# Designing a minibinder for a DNA alkylation repair enzyme

The target is a DNA alkylation repair enzyme from Bacillales.

Target sequence: MKLSGLITELENNRNELLAESMEKYMRDKFNFLGIRGPKRTELFKKYFPTARKTKEIDWNFIETCWNKEEREFQYAVVYYLKAMQKFLKKGDISKLKYLVVTKSWWDTVDLLSKIIGDVVNRNKELKTLMLEWSKKENNIWLRRVAILHQLSFKENVDKLLLETILEDNLSDGEFFINKAIGWALRDYSKVNPEWVRKFIEKNRSEMANLSLREAMKYL

Starting binder sequence: STEELLELLDDLFDELREMFIGDFFYGDDDDDDDDFFDNLPFFAFDNDEFFEMYDLFEELLEEYRRMQ

The two are predicted to dock like this:
């Protein structure tokens, strides 16, 4: 089954009444086809296993879908990339960055952060790029990815990198940054609670309450 | 109060995020190719309650930002 068939099936499953409702509830942040999660997932499962067997990422499919106005096409891109993540190469990071900084919202950015984290975990030289993305003058979504990219790394977390990124972003005015700091600490505390306790003890006076509350949930 | 608004916003976002990304982060590390697609989460945008939660989240986030 060709990926172009998925684009056609998504278009054919358009529900304008449901699309209008979804758009209204999301304050017109995005246009929608009107395809809810269960149907979307069914369609992805029909096409992505066959696409994965090609072992090569179709960047034309990604570009075509990303440029469409309806949000379900951006979800298709991100779930396609998840299915293809082991075929992503170090050089693809600039294309992934583009997806982070365009049409940005937490729904796609958080999924991309997991995908990018896998690429970084396999290509250690990209750690310096994560440090660069984490700088306060950057787009908040790049900063959020840098903060979150080590989620679920467990014992593979680079503690010095994590400490540096988090300390450079403490007490931000942006909800999504302070929440991300808390989430990263909470996640790592499941594996290394003593490191997280020491991080909090060191940085408490500089940490937002949101980050502290989140970080301490399992301590 | 600002603290109460932040707690409500925090809890609401956690729920929305869990519905949306579910096992995407916390799935099995097993490299069996077919298991990934069998365990894809169903996005919970499929009833009015979830969309109402999004609408409330947007409203609370706007209010939080105004207080900054």
């Amino acid at each position: 089954m060709k990926l172009s068939g998925l684009i056609t099936e998504l278009e054919n499953n358009r529900n304008e009444l449901l699309a209008e409702s979804m758009e209204k509830y999301m304050r017109d942040k995005f246009n929608f086809l009107g395809i809810r999660g269960p149907k979307r997932t069914e369609l992805f499962k029909k096409y992505f296993p066959t696409a994965r067997k090609t072992k090569e990422i179709d960047w034309n499919f990604i570009e075509t879908c990303w440029n469409k106005e309806e949000r379900e096409f951006q979800y298709a891109v991100v779930y396609y990339l998840k299915a293809m993540q082991k075929f992503l190469k170090k050089g693809d990071i600039s294309k992934l960055k583009y997806l982070v900084v365009t049409k940005s919202w937490w729904d796609t950015v958080d999924l991309l952060s997991k995908i990018i984290g896998d690429v970084v975990n396999r290509n250690k030289e990209l750690k310096t790029l994560m440090l660069e993305w984490s700088k306060k003058e950057n787009n908040i979504w790049l900063r959020r990815v840098a903060i979150l990219h080590q989620l679920s790394f467990k014992e593979n977390v680079d503690k010095l990198l994590l400490e540096t990124i988090l300390e450079d972003n403490l007490s931000d005015g942006e909800f999504f940054i302070n929440k991300a700091i808390g989430w990263a600490l909470r996640d790592y505390s499941k594996v290394n609670p003593e490191w997280v306790r020491k991080f909090i003890e060191k940085n408490r006076s500089e940490m937002a309450n949101l980050s502290l509350r989140e970080a301490m949930k399992y301590l | 109060s600002t603290e109460e608004l932040l707690e409500l916003l925090d809890d609401l976002f956690d729920e929305l995020r869990e519905m949306f990304i579910g096992d995407f982060f916390y799935g099995d590390d097993d490299d069996d190719d077919d298991d990934f697609f069998d365990n894809l989460p169903f996005f919970a945008f499929d009833n009015d309650e979830f969309f109402e939660m999004y609408d409330l989240f947007e409203e609370l986030l706007e209010e939080y930002r105004r207080m900054q």

All structures and binding effects here are computed, and none is measured experimentally.

## The first helix and the central segment

What does the binder mutation pair L9E/F36D do to the predicted strength of the complex? It weakens it greatly, so the starting design remains the incumbent, the best so far. Binder E9 still lies against target F175, but D36 loses the phenylalanine's packing on target K82 and A83. Placing charges at greasy contacts is a plausible cause, though either mutation could be responsible.

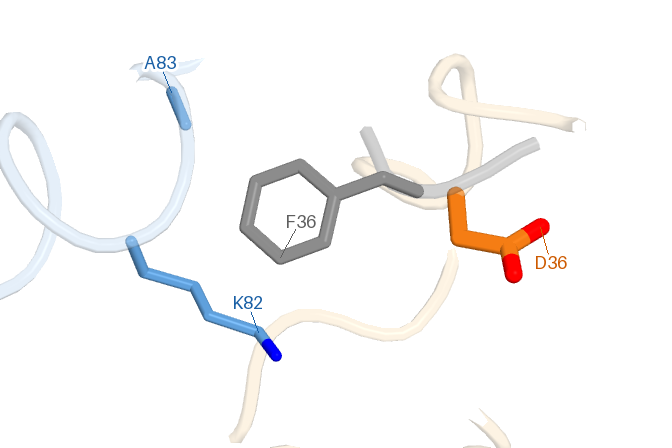
F36D near target K82 and A83, with the old side chain gray, the new one orange and target residues blue. These views use one predicted model apiece and draw its polar contacts as dashes; only those that persist from model to model count as bonds in the text.

Is E7R/E58D predicted to bind worse than the incumbent? No, it is about equivalent and is not kept. Binder R7 packs against target R213 despite their like charges. In the third helix, the shorter D58 gives up packing on target R27 and a salt bridge with target K29, suggesting that this bridge is dispensable.

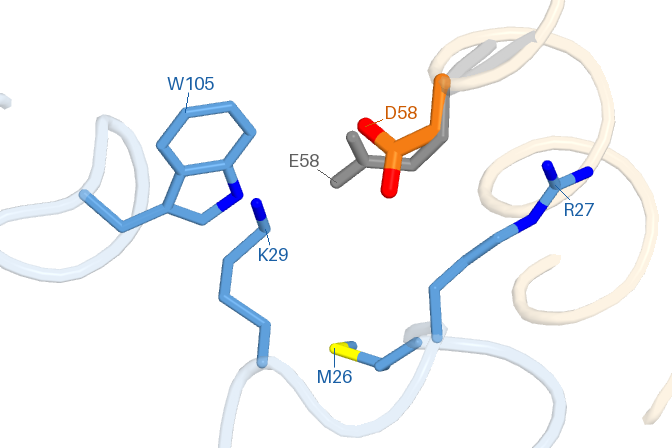
E58D beside target M26, R27, K29 and W105.

Is predicted binding diminished in D10E/Q68F? No, it holds about level, and the incumbent stays. Lengthening the binder's acid at 10 trades a salt bridge with target K179 for one with R213, perhaps an even exchange. At the binder's tip, F68 only grazes target G173.

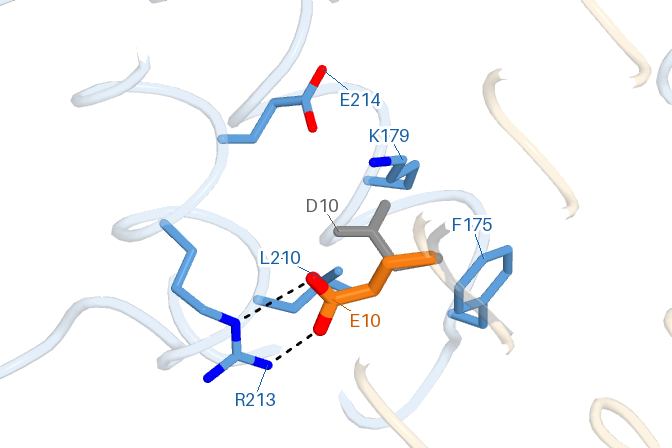
D10E among target F175, K179, L210, R213 and E214.

How does F37Q/L61P affect the modelled strength of the complex? It weakens it severely and is rejected. Binder F37 normally rests on target F48, P49 and A83, and binder L61 on target F175 and F176. The variant cannot be placed reliably, so its contacts are unknown. Lost hydrophobic packing and a proline disrupting the third helix are both possible causes.

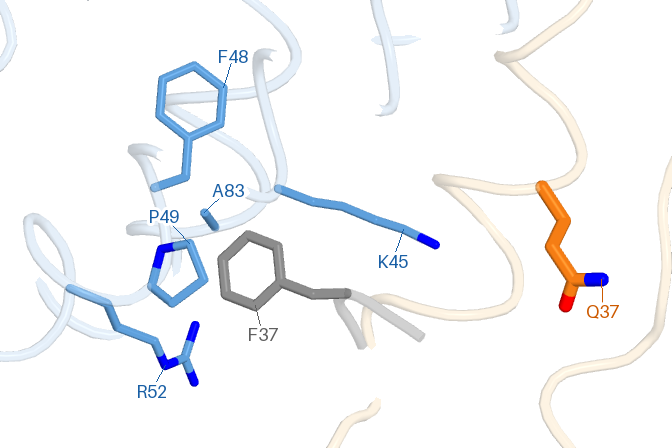
F37Q laid onto the earlier design's pose, near target K45, F48, P49, R52 and A83.

Is E7D/F43Y expected to be a poorer binder than the incumbent? No, it is comparable and is set aside. Binder D7 gains a salt bridge with target R213. Loop residue 43, previously in faint contact, now packs on target G37, R40 and Y79 and hydrogen-bonds to Y79. Packing lost at binder F42 and D46 may offset these gains.

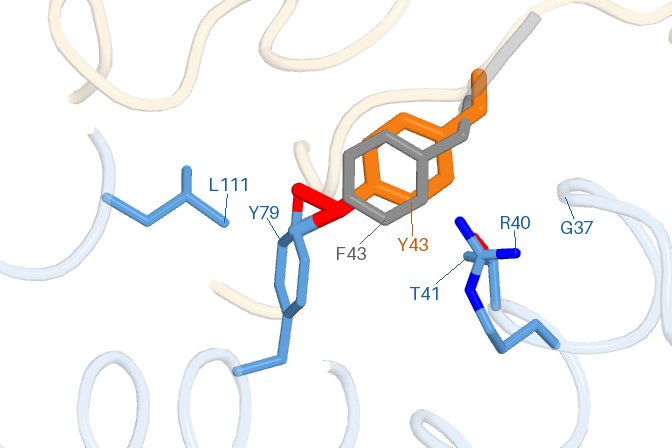
F43Y with target G37, R40, T41, Y79 and L111.

## The long helices and their flanking loops

Does D14E/E59D diminish computed binding? No, there is little change, and neither mutation is kept. The binder's acid at 14 retains its bridge to target K179 and swaps K217 for R186. Binder D59 bridges to target R27 while binder E62 lets go of it. These charge pairings appear interchangeable.

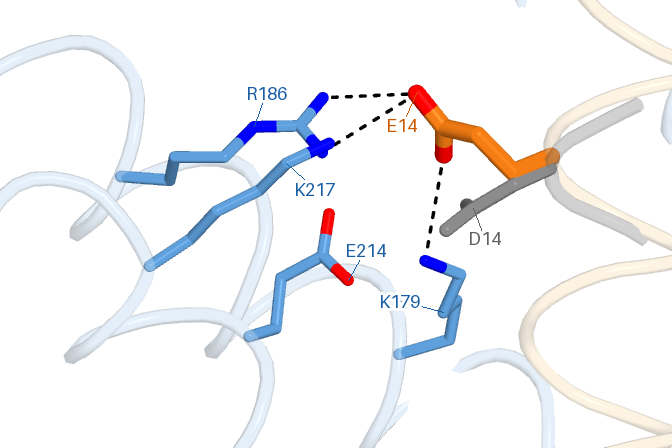
D14E near target K179, R186, E214 and K217.

What does N47E/Y54E do to the complex's predicted strength? It strengthens it, and this variant becomes the incumbent. In the third helix, binder N47 only brushes target R36, whereas E47 packs on it, hydrogen-bonds to the backbone of target G37 and forms a salt bridge with R40. Binder E54 keeps the tyrosine's contact with target M26 and adds hydrogen bonds to W105 and W106, whose ring NH groups make good partners for a carboxylate. Either mutation, or both, may supply the gain.

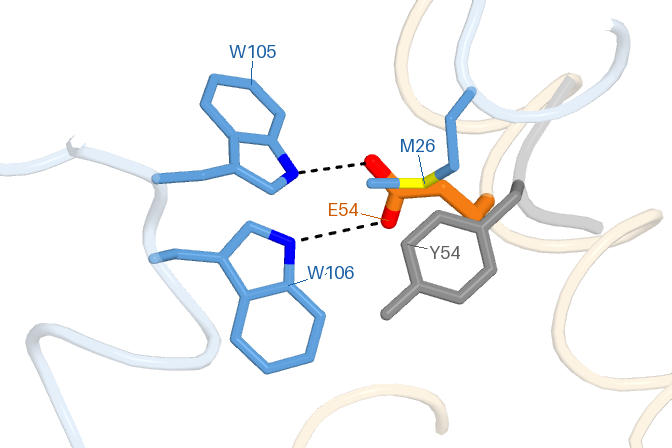
Y54E beside target M26, W105 and W106.

Is L40I/E58P worse than the new incumbent in predicted binding? Yes, far worse, and it is discarded. Binder loop residue 40 shifts from target K45 to Y79. Binder P58 loses the glutamate's contacts with target K29 and W105 and scarcely reaches R27. Since aspartate is tolerated here, helix distortion by proline seems likelier than the missing salt bridge, although L40I may contribute.

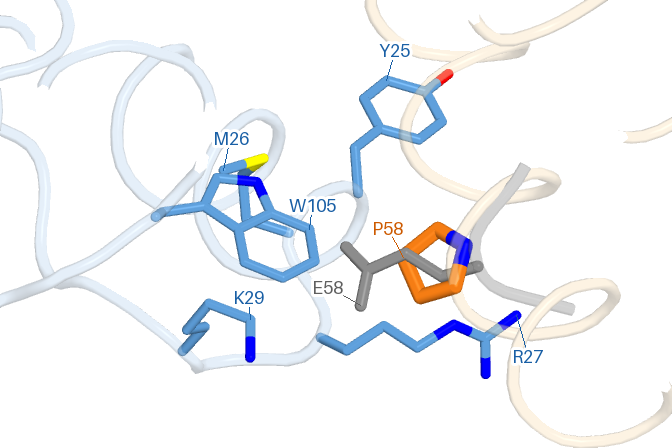
E58P near target Y25, M26, R27, K29 and W105.

Is modelled binding reduced in E54Q/D55E? No, it is essentially unchanged, so the incumbent stands. Binder Q54 retains packing on target M26 and W105 and the hydrogen bond to W106, suggesting that a charge is unnecessary here. Binder E55 stays against target Y25 but loses the aspartate's salt bridge and backbone hydrogen bond to R27.

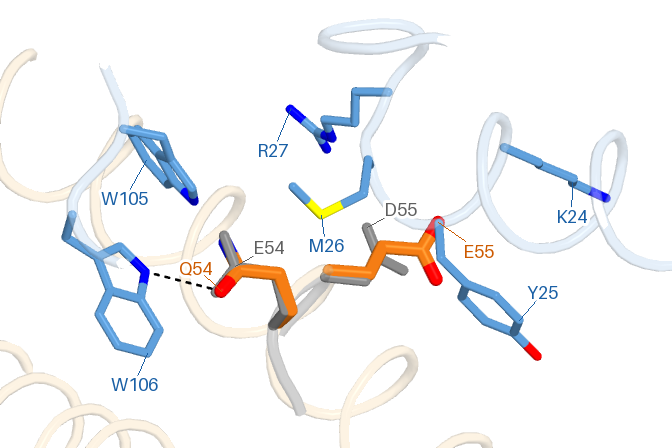
E54Q/D55E with target K24, Y25, M26, R27, W105 and W106.

What effect does R17T/F24A have on predicted affinity? Nothing notable, and it is not adopted. Binder T17 still packs on target W106 and W183, shedding both the arginine's bridge to E214 and its closeness to positive R144, K179 and R186. Binder A24 abandons a broad target patch including Y79, K82 and L111. Relief of repulsion might compensate, but the contacts do not clearly explain the tolerance.

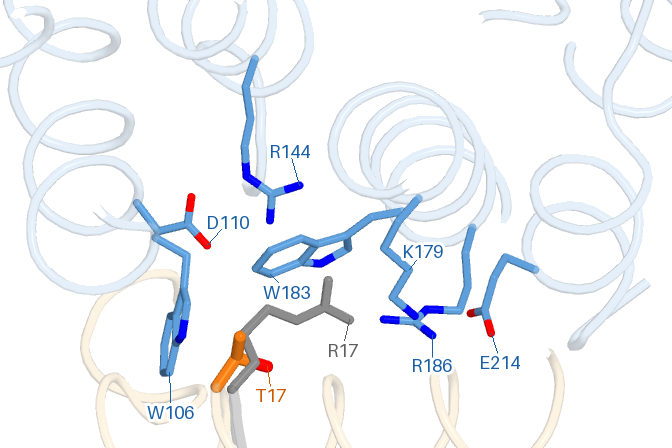
R17T among target W106, D110, R144, K179, W183, R186 and E214.

Is F43E/D55Q predicted to bind less well than the incumbent? No, about equally, and the incumbent remains. Binder residue 43 moves from target G37 and R40 to T41. Binder Q55, like the earlier glutamate, keeps target Y25 and releases R27. Neither the ring at 43 nor that link to R27 looks essential.

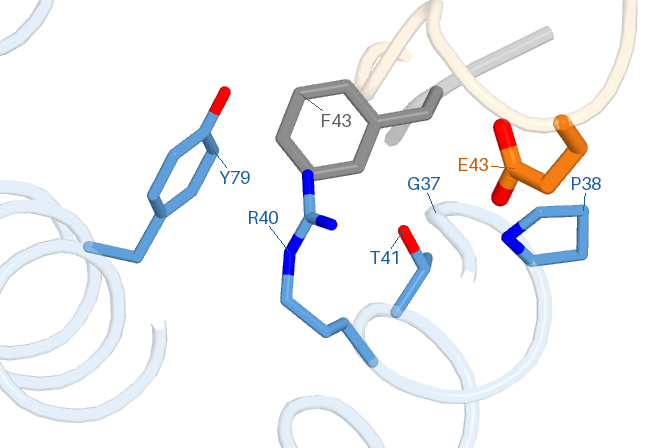
F43E near target G37, P38, R40, T41 and Y79.

Does computed binding fall with D11E/F25L? No, it stays similar, and the pair is left behind. Binder residue 11 loses only a glancing contact with target R213. In the loop, binder L25 keeps target K114 and W183 and exchanges L151 for D110, so a smaller hydrophobic side chain seems adequate.

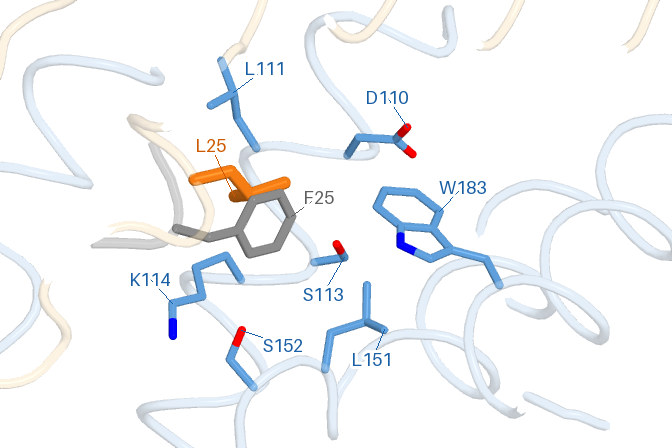
F25L beside target D110, L111, S113, K114, L151, S152 and W183.

What does L9F/R17Y do to the modelled strength of the complex? It weakens it, and the incumbent is retained. Binder F9 still packs on target F175. Binder Y17 keeps target W183 and gains D110, but loses the W106 packing that arginine and threonine both provide. Binder L6 also leaves target L210. The added rings may shift the first helix, though neither can be blamed alone.

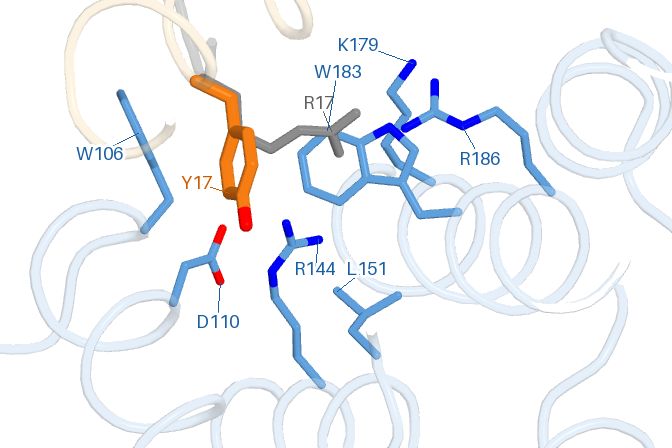
R17Y with target W106, D110, R144, L151, K179, W183 and R186.

Is L40F/E58I expected to bind worse than the incumbent? No, it is better and takes over as incumbent. Binder F40 leaves target K45 for Y79, K82 and A83. Binder I58 gives up the salt bridge but packs on target M26, R27, K29 and W105. Arginine and lysine have greasy stems, so a nonpolar partner can suit them. Improved packing is the likely reason, with each mutation's share unresolved.

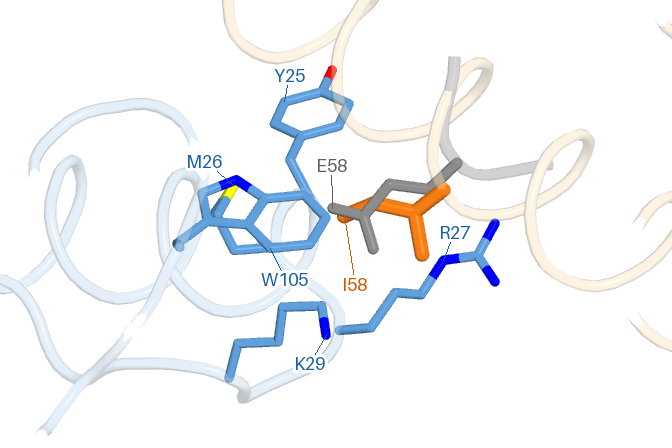
E58I against target Y25, M26, R27, K29 and W105.

## The central loops and the helix surfaces

Is predicted binding diminished in F24L/F42D? No, it is about the same, and neither mutation carries forward. Binder L24 keeps target Y79, K82 and L111 but no longer reaches K114 or I115. Binder D42 loses the ring's packing on target T41, F44 and K45 and merely skims P38. Both phenylalanines appear replaceable despite their broad contacts.

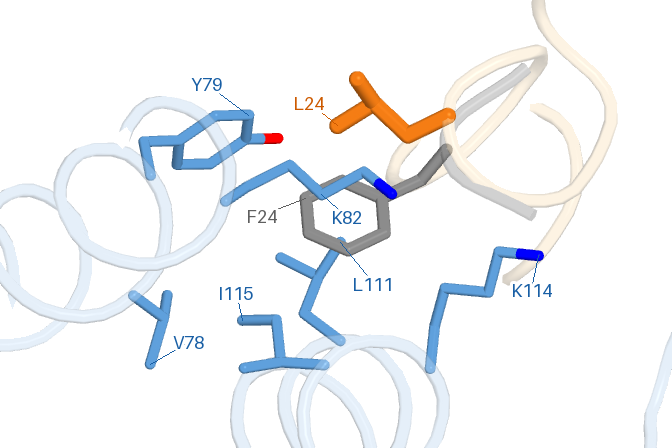
F24L near target V78, Y79, K82, L111, K114 and I115.

How does I21F/F42Q change the complex's computed strength? It strengthens it, giving a new incumbent. Binder I21 packs only on target L111, while the larger F21 also reaches W106, D107 and D110. Binder Q42, like the earlier aspartate, withdraws to a faint contact with target P38. This points toward F21 filling space, although it is not tested alone.

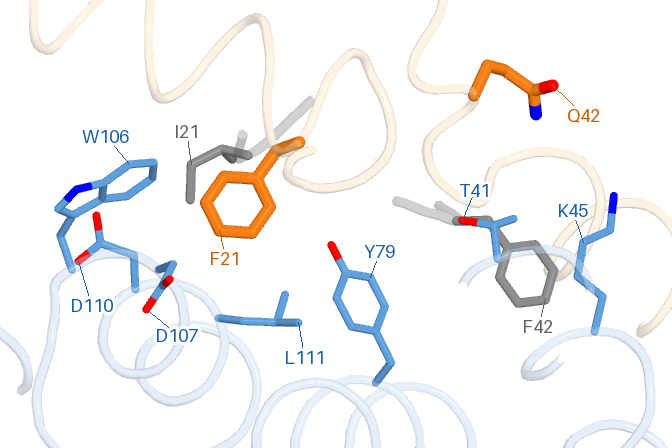
I21F/F42Q with target T41, K45, Y79, W106, D107, D110 and L111.

Is D29Q/Q68S a weaker predicted binder than the incumbent? No, it is equivalent and is not kept. Binder loop residue 29 trades its hydrogen bond to target Q85 for one to the K82 backbone, while still resting on Q85. Residue 68 of the binder remains barely within reach of target G173. One polar contact seems to substitute for another.

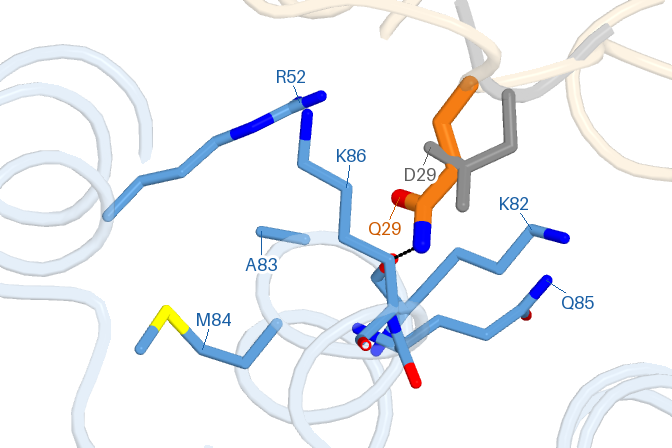
D29Q beside target R52, K82, A83, M84, Q85 and K86.

Is modelled binding lowered by F51Y/E52R? No, it hardly moves, and the incumbent stays. Binder Y51 occupies the same target patch as phenylalanine, formed by M22, Y25, M26 and F32. Binder residue 52 packs on target Y25 with either charge. Preserved packing probably explains the tie.

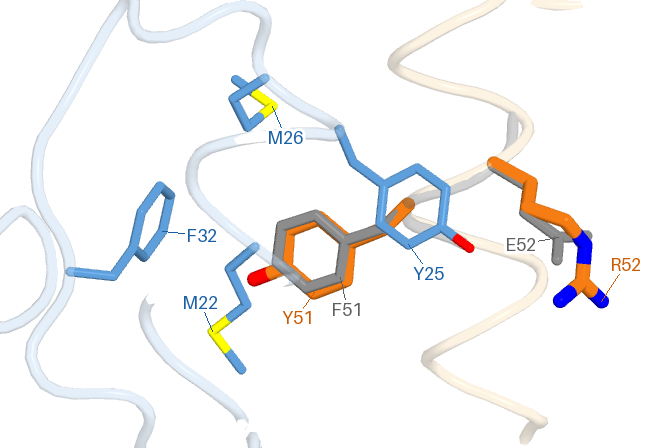
F51Y/E52R against target M22, Y25, M26 and F32.

## What the target wants

The best design carries I21F/L40F/F42Q/N47E/Y54E/E58I and is predicted to bind far better than the start, with a confidently modelled interface.

Final binder sequence: STEELLELLDDLFDELREMFFGDFFYGDDDDDDDDFFDNFPQFAFDEDEFFEMEDLFIELLEEYRRMQ

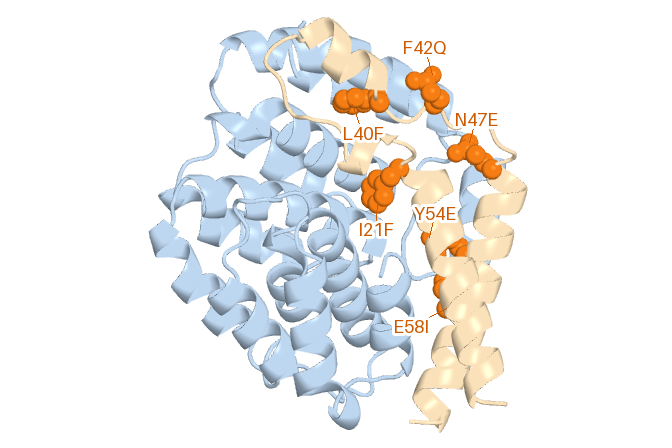
The whole final complex, with the target pale blue, the binder pale orange and side chains that differ from the start as orange spheres.

The predictions favor broad hydrophobic packing. In the binder's first helix, F13, L16, F20 and F21 gather around target W106, while binder L9, F13, F57 and L61 cover target F175. In the middle, binder F36, F37 and F40 span the target surface from F48 to Y79 and A83. In the third helix, the models favor an aromatic residue at 51 and isoleucine at 58, both against target M26. Several of these positions are never varied, and all mutations come in pairs, so individual roles remain inferences.

Polar side chains are favored where they meet specific partners: glutamate at binder 47 near target R36 and G37, and glutamate or glutamine at 54, hydrogen-bonding to target W106. Binder positions 24, 25, 42 and 43 tolerate losing their rings, and reshuffling salt bridges at 7, 10, 14, 55 and 59 brings little predicted change.

The predictions argue against proline within the third helix, charged or polar replacements at binder 9, 36 and 37, and the combination of bulky rings at 9 and 17.